Designing a minibinder for the serine/threonine-protein kinase BtrW from Fundidesulfovibrio

Target sequence: MKPLRTVTLTIDSSLENVSLVGNALRGLLEREEGPAEDAALVELAVCEAVNNAVIHAYGRRPGQPVEVSLTLGAGRLEVRVADRGRPFEAFPETLPGMPDAGELDDVPLGGWGLRIIGQAMEHVDYRSEEGRNTLTMSRPWNGVGTGQA

Starting binder: MSEEKREELYESNYLRAKFKINVIKETLEELSKTGKEALADFAGNDIVAALIHANAARKVASEEQREEIEEALEEIKEAIEEAKKVLKEVEERR

Modelled complex:
């Protein structure tokens, strides 16, 4: 049985450092031999989550910590993105999907980062406790049928 | 929608689009140097995300922000053409 493996990165809250997270994720996921499309979807979702921390939680204030933890094992990938900024006021219980053409008229213009996250990830949970905000995202990992959970 | 909310939506989407544009450029440079095919998938996903965010920003752009977002959309178009060029060059070297 393979143990769970976790890698944690901390970056400061500047927008240019979001690409460092993306590059690190690409390298880590490449080693796991999953499909490149799945790795690209994970990287996309995680960068949107880090952008949430930088743009919204910290209001673009630099020098604030954003922690990204990637955990692999048991046929799943989990990513946590944590910040110490202003909490997300109205995090939805269920992330919106990508809208159909007719639904665009009825949907607020915001929330595209959350829609992208919801497209890439199976489960998403947001918690704000004691000055720490954590977005936890997970999906199946291996790209091959149903794995044993 | 209040002016504060409109401005917040514009800024968030515009900054995310600009971030993606920069990442796309870096990814295409690396693809050109290394030929790693996985980087094409990353660039493609980032292009889609950039378009999503740029179009969302354009919908809420003020008169003063209009030229700024149209410039970003043009940068995305240029990145798409560059991606096509780099992929062709990489394939021809294999």
């Amino acid at each position: 049985m393979k143990p769970l493996r976790t890698v944690t990165l901390t970056i400061d809250s500047s927008l240019e450092n979001v690409s460092l997270v993306g590059n690190a994720l690409r390298g880590l996921l490449e080693r796991e031999e999953g499909p490149a499309e799945d790795a690209a979807l994970v990287e996309l979702a995680v960068c949107e989550a880090v952008n949430n921390a930088v743009i919204h939680a910290y209001g673009r204030r630099p020098g604030q910590p954003v922690e990204v933890s990637l955990t692999l094992g048991a046929g799943r990938l989990e990513v946590r993105v944590a910040d110490r900024g202003r909490p997300f006021e109205a995090f939805p219980e269920t992330l919106p999907g990508m809208p159909d053409a007719g639904e665009l008229d009825d949907v607020p213009l915001g929330g595209w980062g959350l829609r992208i996250i919801g497209q890439a990830m199976e489960h998403v949970d947001y918690r704000s406790e004691e000055g720490r905000n954590t977005l936890t995202m997970s999906r199946p990992w291996n790209g091959v049928g149903t794995g044993q959970a | 929608m209040s002016e504060e909310k409109r401005e917040e939506l514009y800024e968030s989407n515009y900054l995310r689009a600009k971030f993606k544009i920069n990442v796309i450029k870096e990814t295409l440079e690396e693809l050109s140097k290394t030929g790693k095919e996985a980087l094409a998938d990353f660039a493609g996903n980032d292009i889609v995300a950039a378009l999503i965010h740029a179009n969302a920003a354009r919908k809420v752009a003020s008169e003063e922000q209009r030229e700024e977002i149209e410039e970003a959309l043009e940068e995305i178009k240029e990145a798409i053409e560059e991606a096509k060029k780099v992929l062709k060059e990489v394939e021809e070297r294999r």

All structures and effects on binding described here are computed predictions, not measurements.

1. The first design makes the replacements K20->W in helix 1 and D46->S in helix 2. K20 only grazes target L44, C47 and E48, while D46 forms a salt bridge with target R26 but lies near the like-charged E43. How does its predicted binding compare with the starting binder's? Result: It is far better, and both replacements carry forward into the running best. W20 packs against all three residues and hydrogen-bonds to E48, while S46 makes no lasting contact. The indole probably fills underused space and serine may relieve repulsion, but their shares cannot be separated.

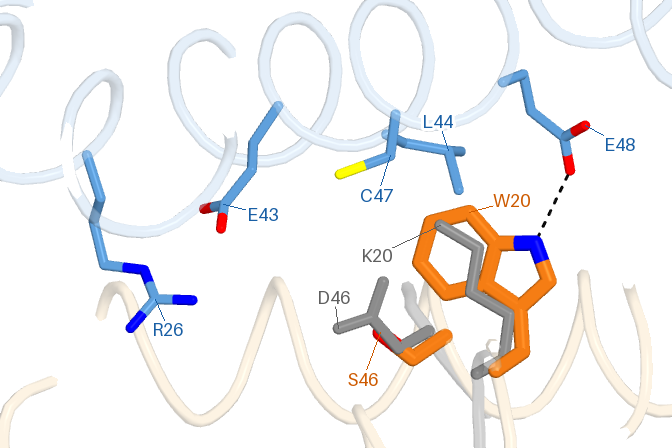
K20->W and D46->S near target R26, E43, L44, C47 and E48, with old side chains gray, new ones orange and target residues blue. The close-ups each come from a single predicted structure, whose polar contacts are dashed; only those that persist from model to model count as bonds in the text.

2. In helix 1, F19 rests on target V18, S19, C47 and N51, and W20 on L44, C47 and E48. Do F19->G and W20->Y make the binder stick better in the prediction? Result: No, they make it much worse. Y20 keeps the tryptophan's partners, but G19 has no steady contact. Losing the phenyl ring is the likelier cause, and glycine may also weaken the helix.

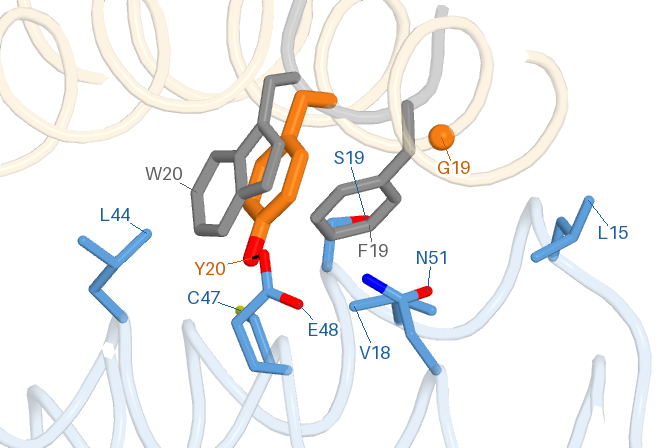
W20->Y and F19->G beside target L15, V18, S19, L44, C47, E48 and N51.

3. The binder's L15, in helix 1, lies against target L15 and R60, and its K59, in helix 2, against target L109. Could L15->Y and K59->Q give a tighter predicted hold? Result: No, the hold stays similar, and neither is kept. Y15 retains only R60, and Q59 still meets L109. Both positions seem tolerant, and lysine's charge looks unnecessary against a leucine.

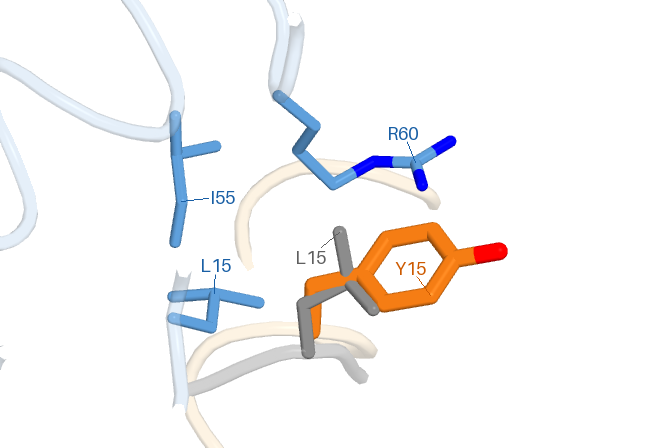
L15->Y with target L15, I55 and R60.

4. Early in helix 1, E8 and E11 form salt bridges with target R86 and R60, respectively. Following E8->D and E11->K, how does modelled binding compare with the running best? Result: It is worse. Neither new residue holds a contact. Aspartate is probably too short to reach, and lysine carries the wrong charge to pair with arginine.

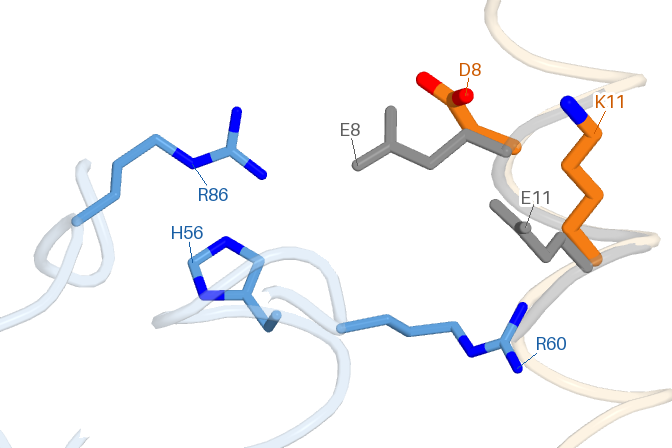
E8->D and E11->K near target H56, R60 and R86.

5. R16, in helix 1, forms a salt bridge with target E48, hydrogen-bonds to N52 and leans on N51 and I55. A49, in helix 2, just brushes target L44, E48 and I116. Are R16->Q and A49->V expected to help the binder stick? Result: No, predicted binding is far worse. Q16 keeps only I55, while V49 packs against L44 and I116. The lost charge pair and hydrogen bond probably matter, though the bulkier valine may also crowd the interface.

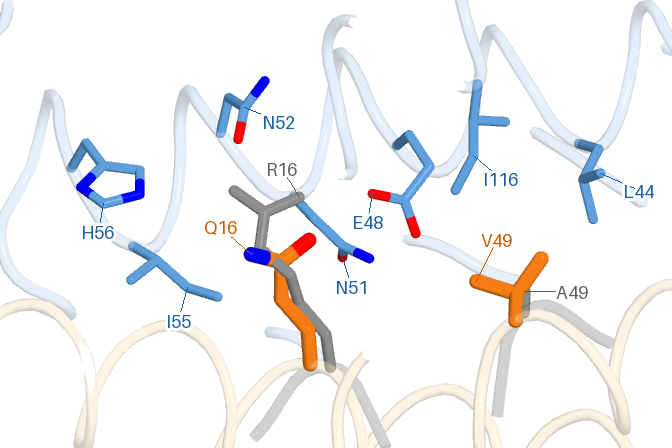
R16->Q and A49->V among target L44, E48, N51, N52, I55, H56 and I116.

6. This design combines F19->Y, at the helix 1 contact with target V18, S19, C47 and N51, with H53->E in helix 2. H53 hydrogen-bonds to target E48 and sits against it and W112. Could the pair tighten the computed hold? Result: No, the hold is far looser. The binder cannot be placed reliably, so its new contacts are unknown. Repulsion between E53 and target E48 is plausible, but the tyrosine may contribute.

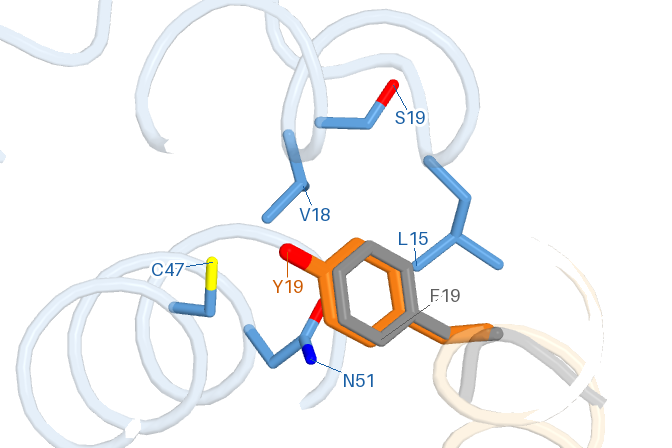
F19->Y laid onto the earlier design's pose, with target L15, V18, S19, C47 and N51.

7. S12, in helix 1, scarcely reaches target I55, and I52, in helix 2, rests on target W112. After S12->Y and I52->Y, how does predicted binding compare with the running best? Result: It is much worse. Y12 hydrogen-bonds to the backbone of target G113, and Y52 meets M98 as well as W112. These gains do not explain the decline. The large rings may shift the binder, since its E8 and N45 lose polar links to the target.

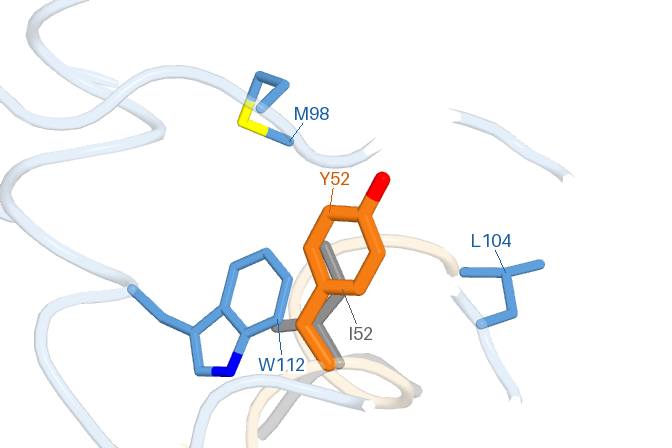
I52->Y beside target M98, L104 and W112.

8. N45, in helix 2, hydrogen-bonds to the backbone of target A40 and touches L44. Does N45->D, together with F19->L at the contact with target V18, S19, C47 and N51, improve modelled binding? Result: No, it makes binding far worse. L19 trades all those partners for target L15, and D45 keeps L44 without the hydrogen bond. Leucine seems a poor substitute for the flat ring, and aspartate's side chain cannot donate to a backbone carbonyl.

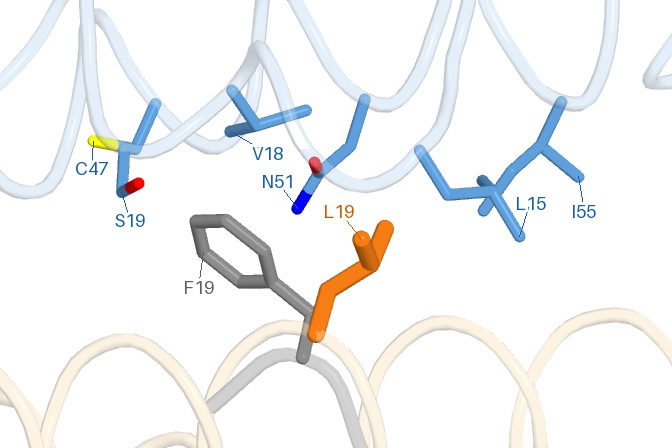
F19->L with target L15, V18, S19, C47, N51 and I55.

9. The next replacements are R16->K, where arginine engages target E48, N51, N52 and I55, and A38->V, where alanine in helix 2 skims target A36 and A40. Could they give a tighter predicted hold? Result: No, it stays about the same, and the running best is unchanged. K16 preserves the E48 salt bridge, the N52 hydrogen bond and the I55 contact, while V38 meets target R26 and A36. The contrast with glutamine suggests that positive charge is what counts at position 16.

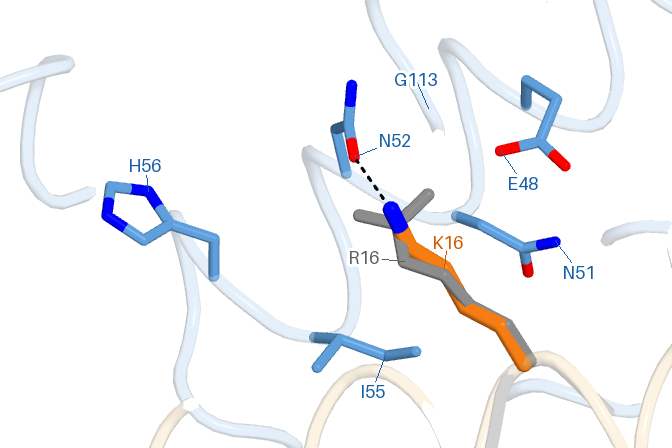
R16->K near target E48, N51, N52, I55, H56 and G113.

10. F19->Y, again facing target V18, S19, C47 and N51, is paired with L39->R in helix 2, where leucine lies along target R26. How does computed binding compare with the running best? Result: It is worse. Y19 keeps all but S19. R39 gains a salt bridge with target E43 but stays against the positively charged R26. That repulsion, or a poorly accommodated tyrosine hydroxyl, could outweigh the gain.

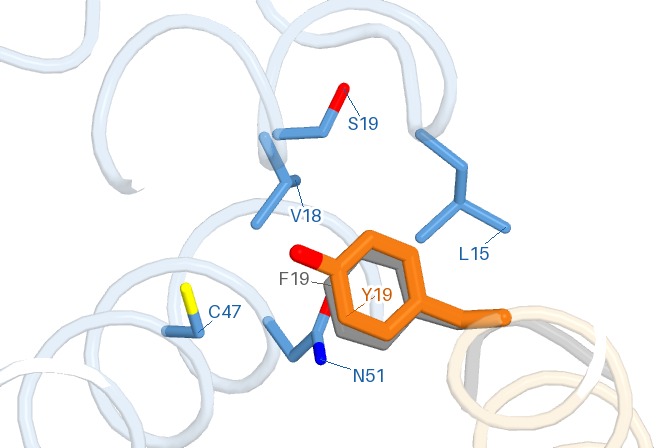
F19->Y beside target L15, V18, S19, C47 and N51.

11. In helix 2, F42 packs against target A40 and E43, and H53 against W112 and E48, its hydrogen-bond partner. Do F42->W and H53->L make the binder stick better in the prediction? Result: No, they make it far worse. W42 spreads onto target R26 and L44, but L53 keeps only W112. Losing the link to E48 is a likely cost, although the larger ring at position 42 may also fit badly.

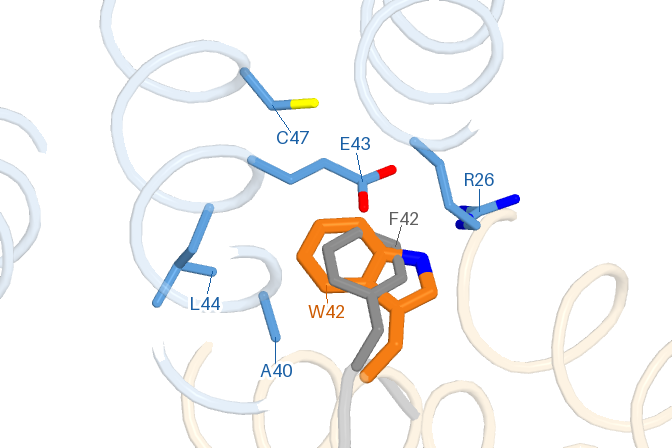
F42->W with target R26, A40, E43, L44 and C47.

12. R16 engages target E48, N51, N52 and I55, while N45 touches target L44 and bonds to the A40 backbone. Could R16->Q with N45->Q tighten the modelled hold? Result: No, the hold is looser. Q45 gives up the hydrogen bond and lies against target L41 and L44, and Q16 again retains only I55. A second decline with Q16 strengthens the case for a positive charge facing E48.

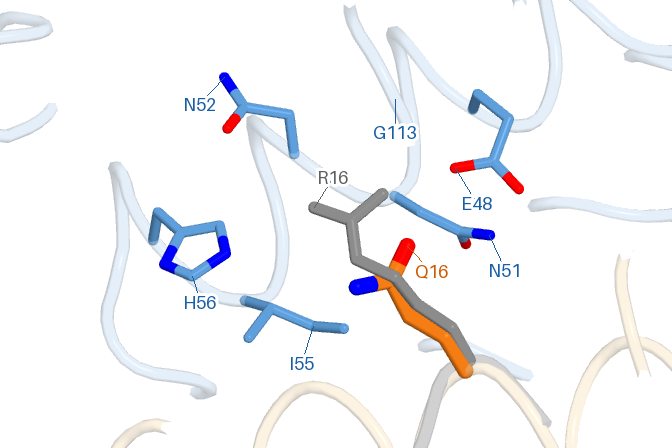
R16->Q near target E48, N51, N52, I55, H56 and G113.

13. In helix 1, F19 covers target V18, S19, C47 and N51, while V23 only just reaches S19. Following F19->Y and V23->E, how does predicted binding compare with the running best? Result: It is worse. Y19 again misses S19, and E23 lands near target E43, where like charges probably repel. Every design with Y19 has declined, which casts suspicion on it, but it is never tested alone.

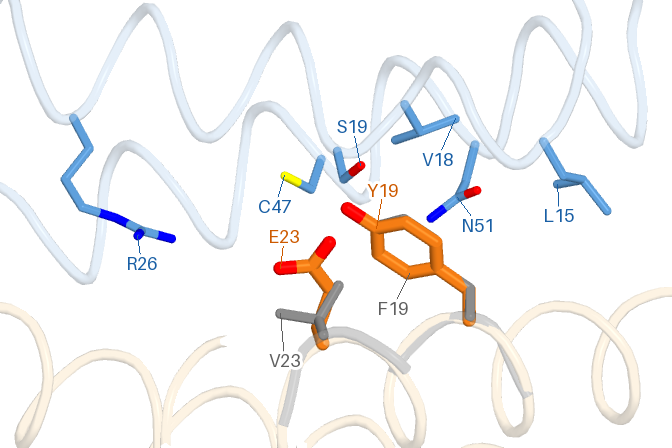
F19->Y and V23->E among target L15, V18, S19, R26, C47 and N51.

14. N13, in helix 1, hydrogen-bonds to the backbone of target L109, and H53 engages target E48 and W112. Are N13->L and H53->K expected to improve binding? Result: No, predicted binding is much worse. L13 has no stable contact, and binder M1 and L9 also leave target L109. K53 forms a salt bridge with E48 but loses W112. A charge pair apparently cannot make up for the lost ring packing and the weakened grip on the L109 loop.

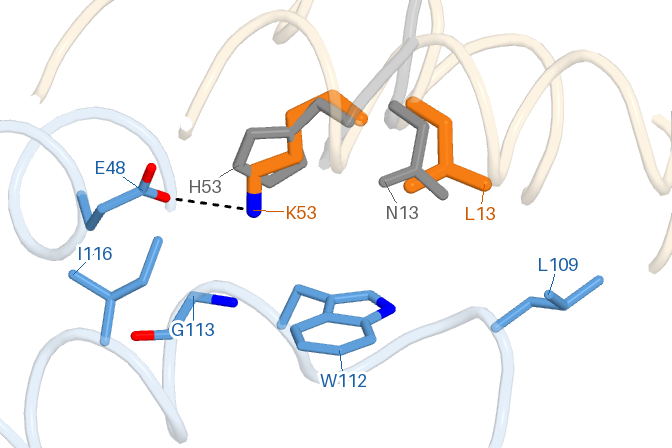
H53->K and N13->L with target E48, L109, W112, G113 and I116.

15. In helix 2, N45 meets target L44 and the A40 backbone, and H53 meets target E48 and W112. Could N45->H and H53->Y give a tighter predicted hold? Result: Yes, the hold is tighter, and both replacements join the running best. H45 gives up the backbone bond and packs against target L41 and L44. Y53 preserves the E48 hydrogen bond and the packing on E48 and W112, and adds a hydrogen bond to the G113 backbone. A longer ring with a polar tip seems to suit this site, though H45 may share the credit.

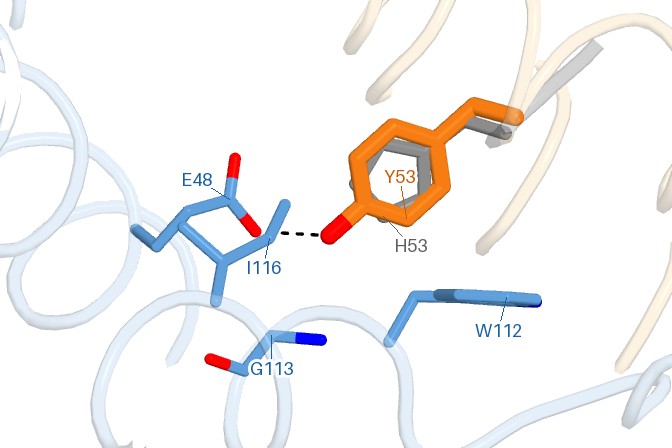
H53->Y beside target E48, W112, G113 and I116.

The best design overall comes from design 15 and carries K20->W, N45->H, D46->S and H53->Y. Its interface is modelled with confidence, and it is predicted to bind far better than the starting binder.

Final binder: MSEEKREELYESNYLRAKFWINVIKETLEELSKTGKEALADFAGHSIVAALIYANAARKVASEEQREEIEEALEEIKEAIEEAKKVLKEVEERR

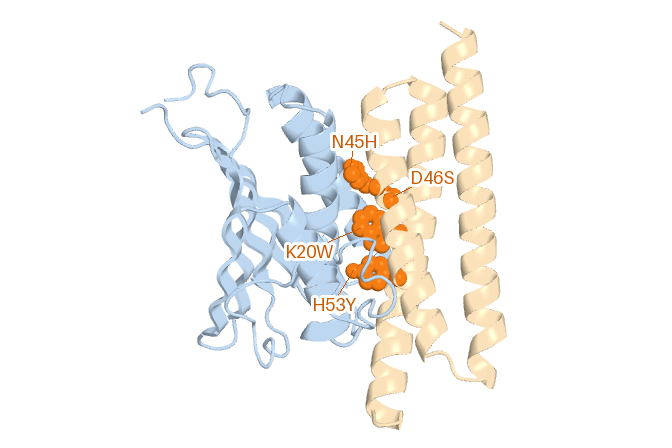
The final complex, with the target pale blue, the binder pale orange and side chains that differ from the start as orange spheres.

The predictions favor a binder that surrounds target E48 with a positive residue at position 16 (arginine or lysine), tryptophan at 20 and tyrosine at 53, where the ring also reaches target W112 and G113. They favor phenylalanine at 19 against target V18, C47 and N51, histidine at 45 over L41 and L44, and a small neutral residue at 46. Supporting positions are best left as they are: E11 by target R60, N13 by the L109 backbone, L39 on R26, F42 on A40 and E43, and I52 on W112. Binder positions 15, 38 and 59 appear more forgiving.

The predictions discourage losing the ring at 19 or 53, removing the charge at 16, and placing acids near target E43 or E48 or bases near R26 or R60. Added bulk at 12, 42, 49 and 52 brings new contacts, yet appears only in designs predicted to bind less well. Because replacements come in pairs throughout, each preference for a single position is an inference.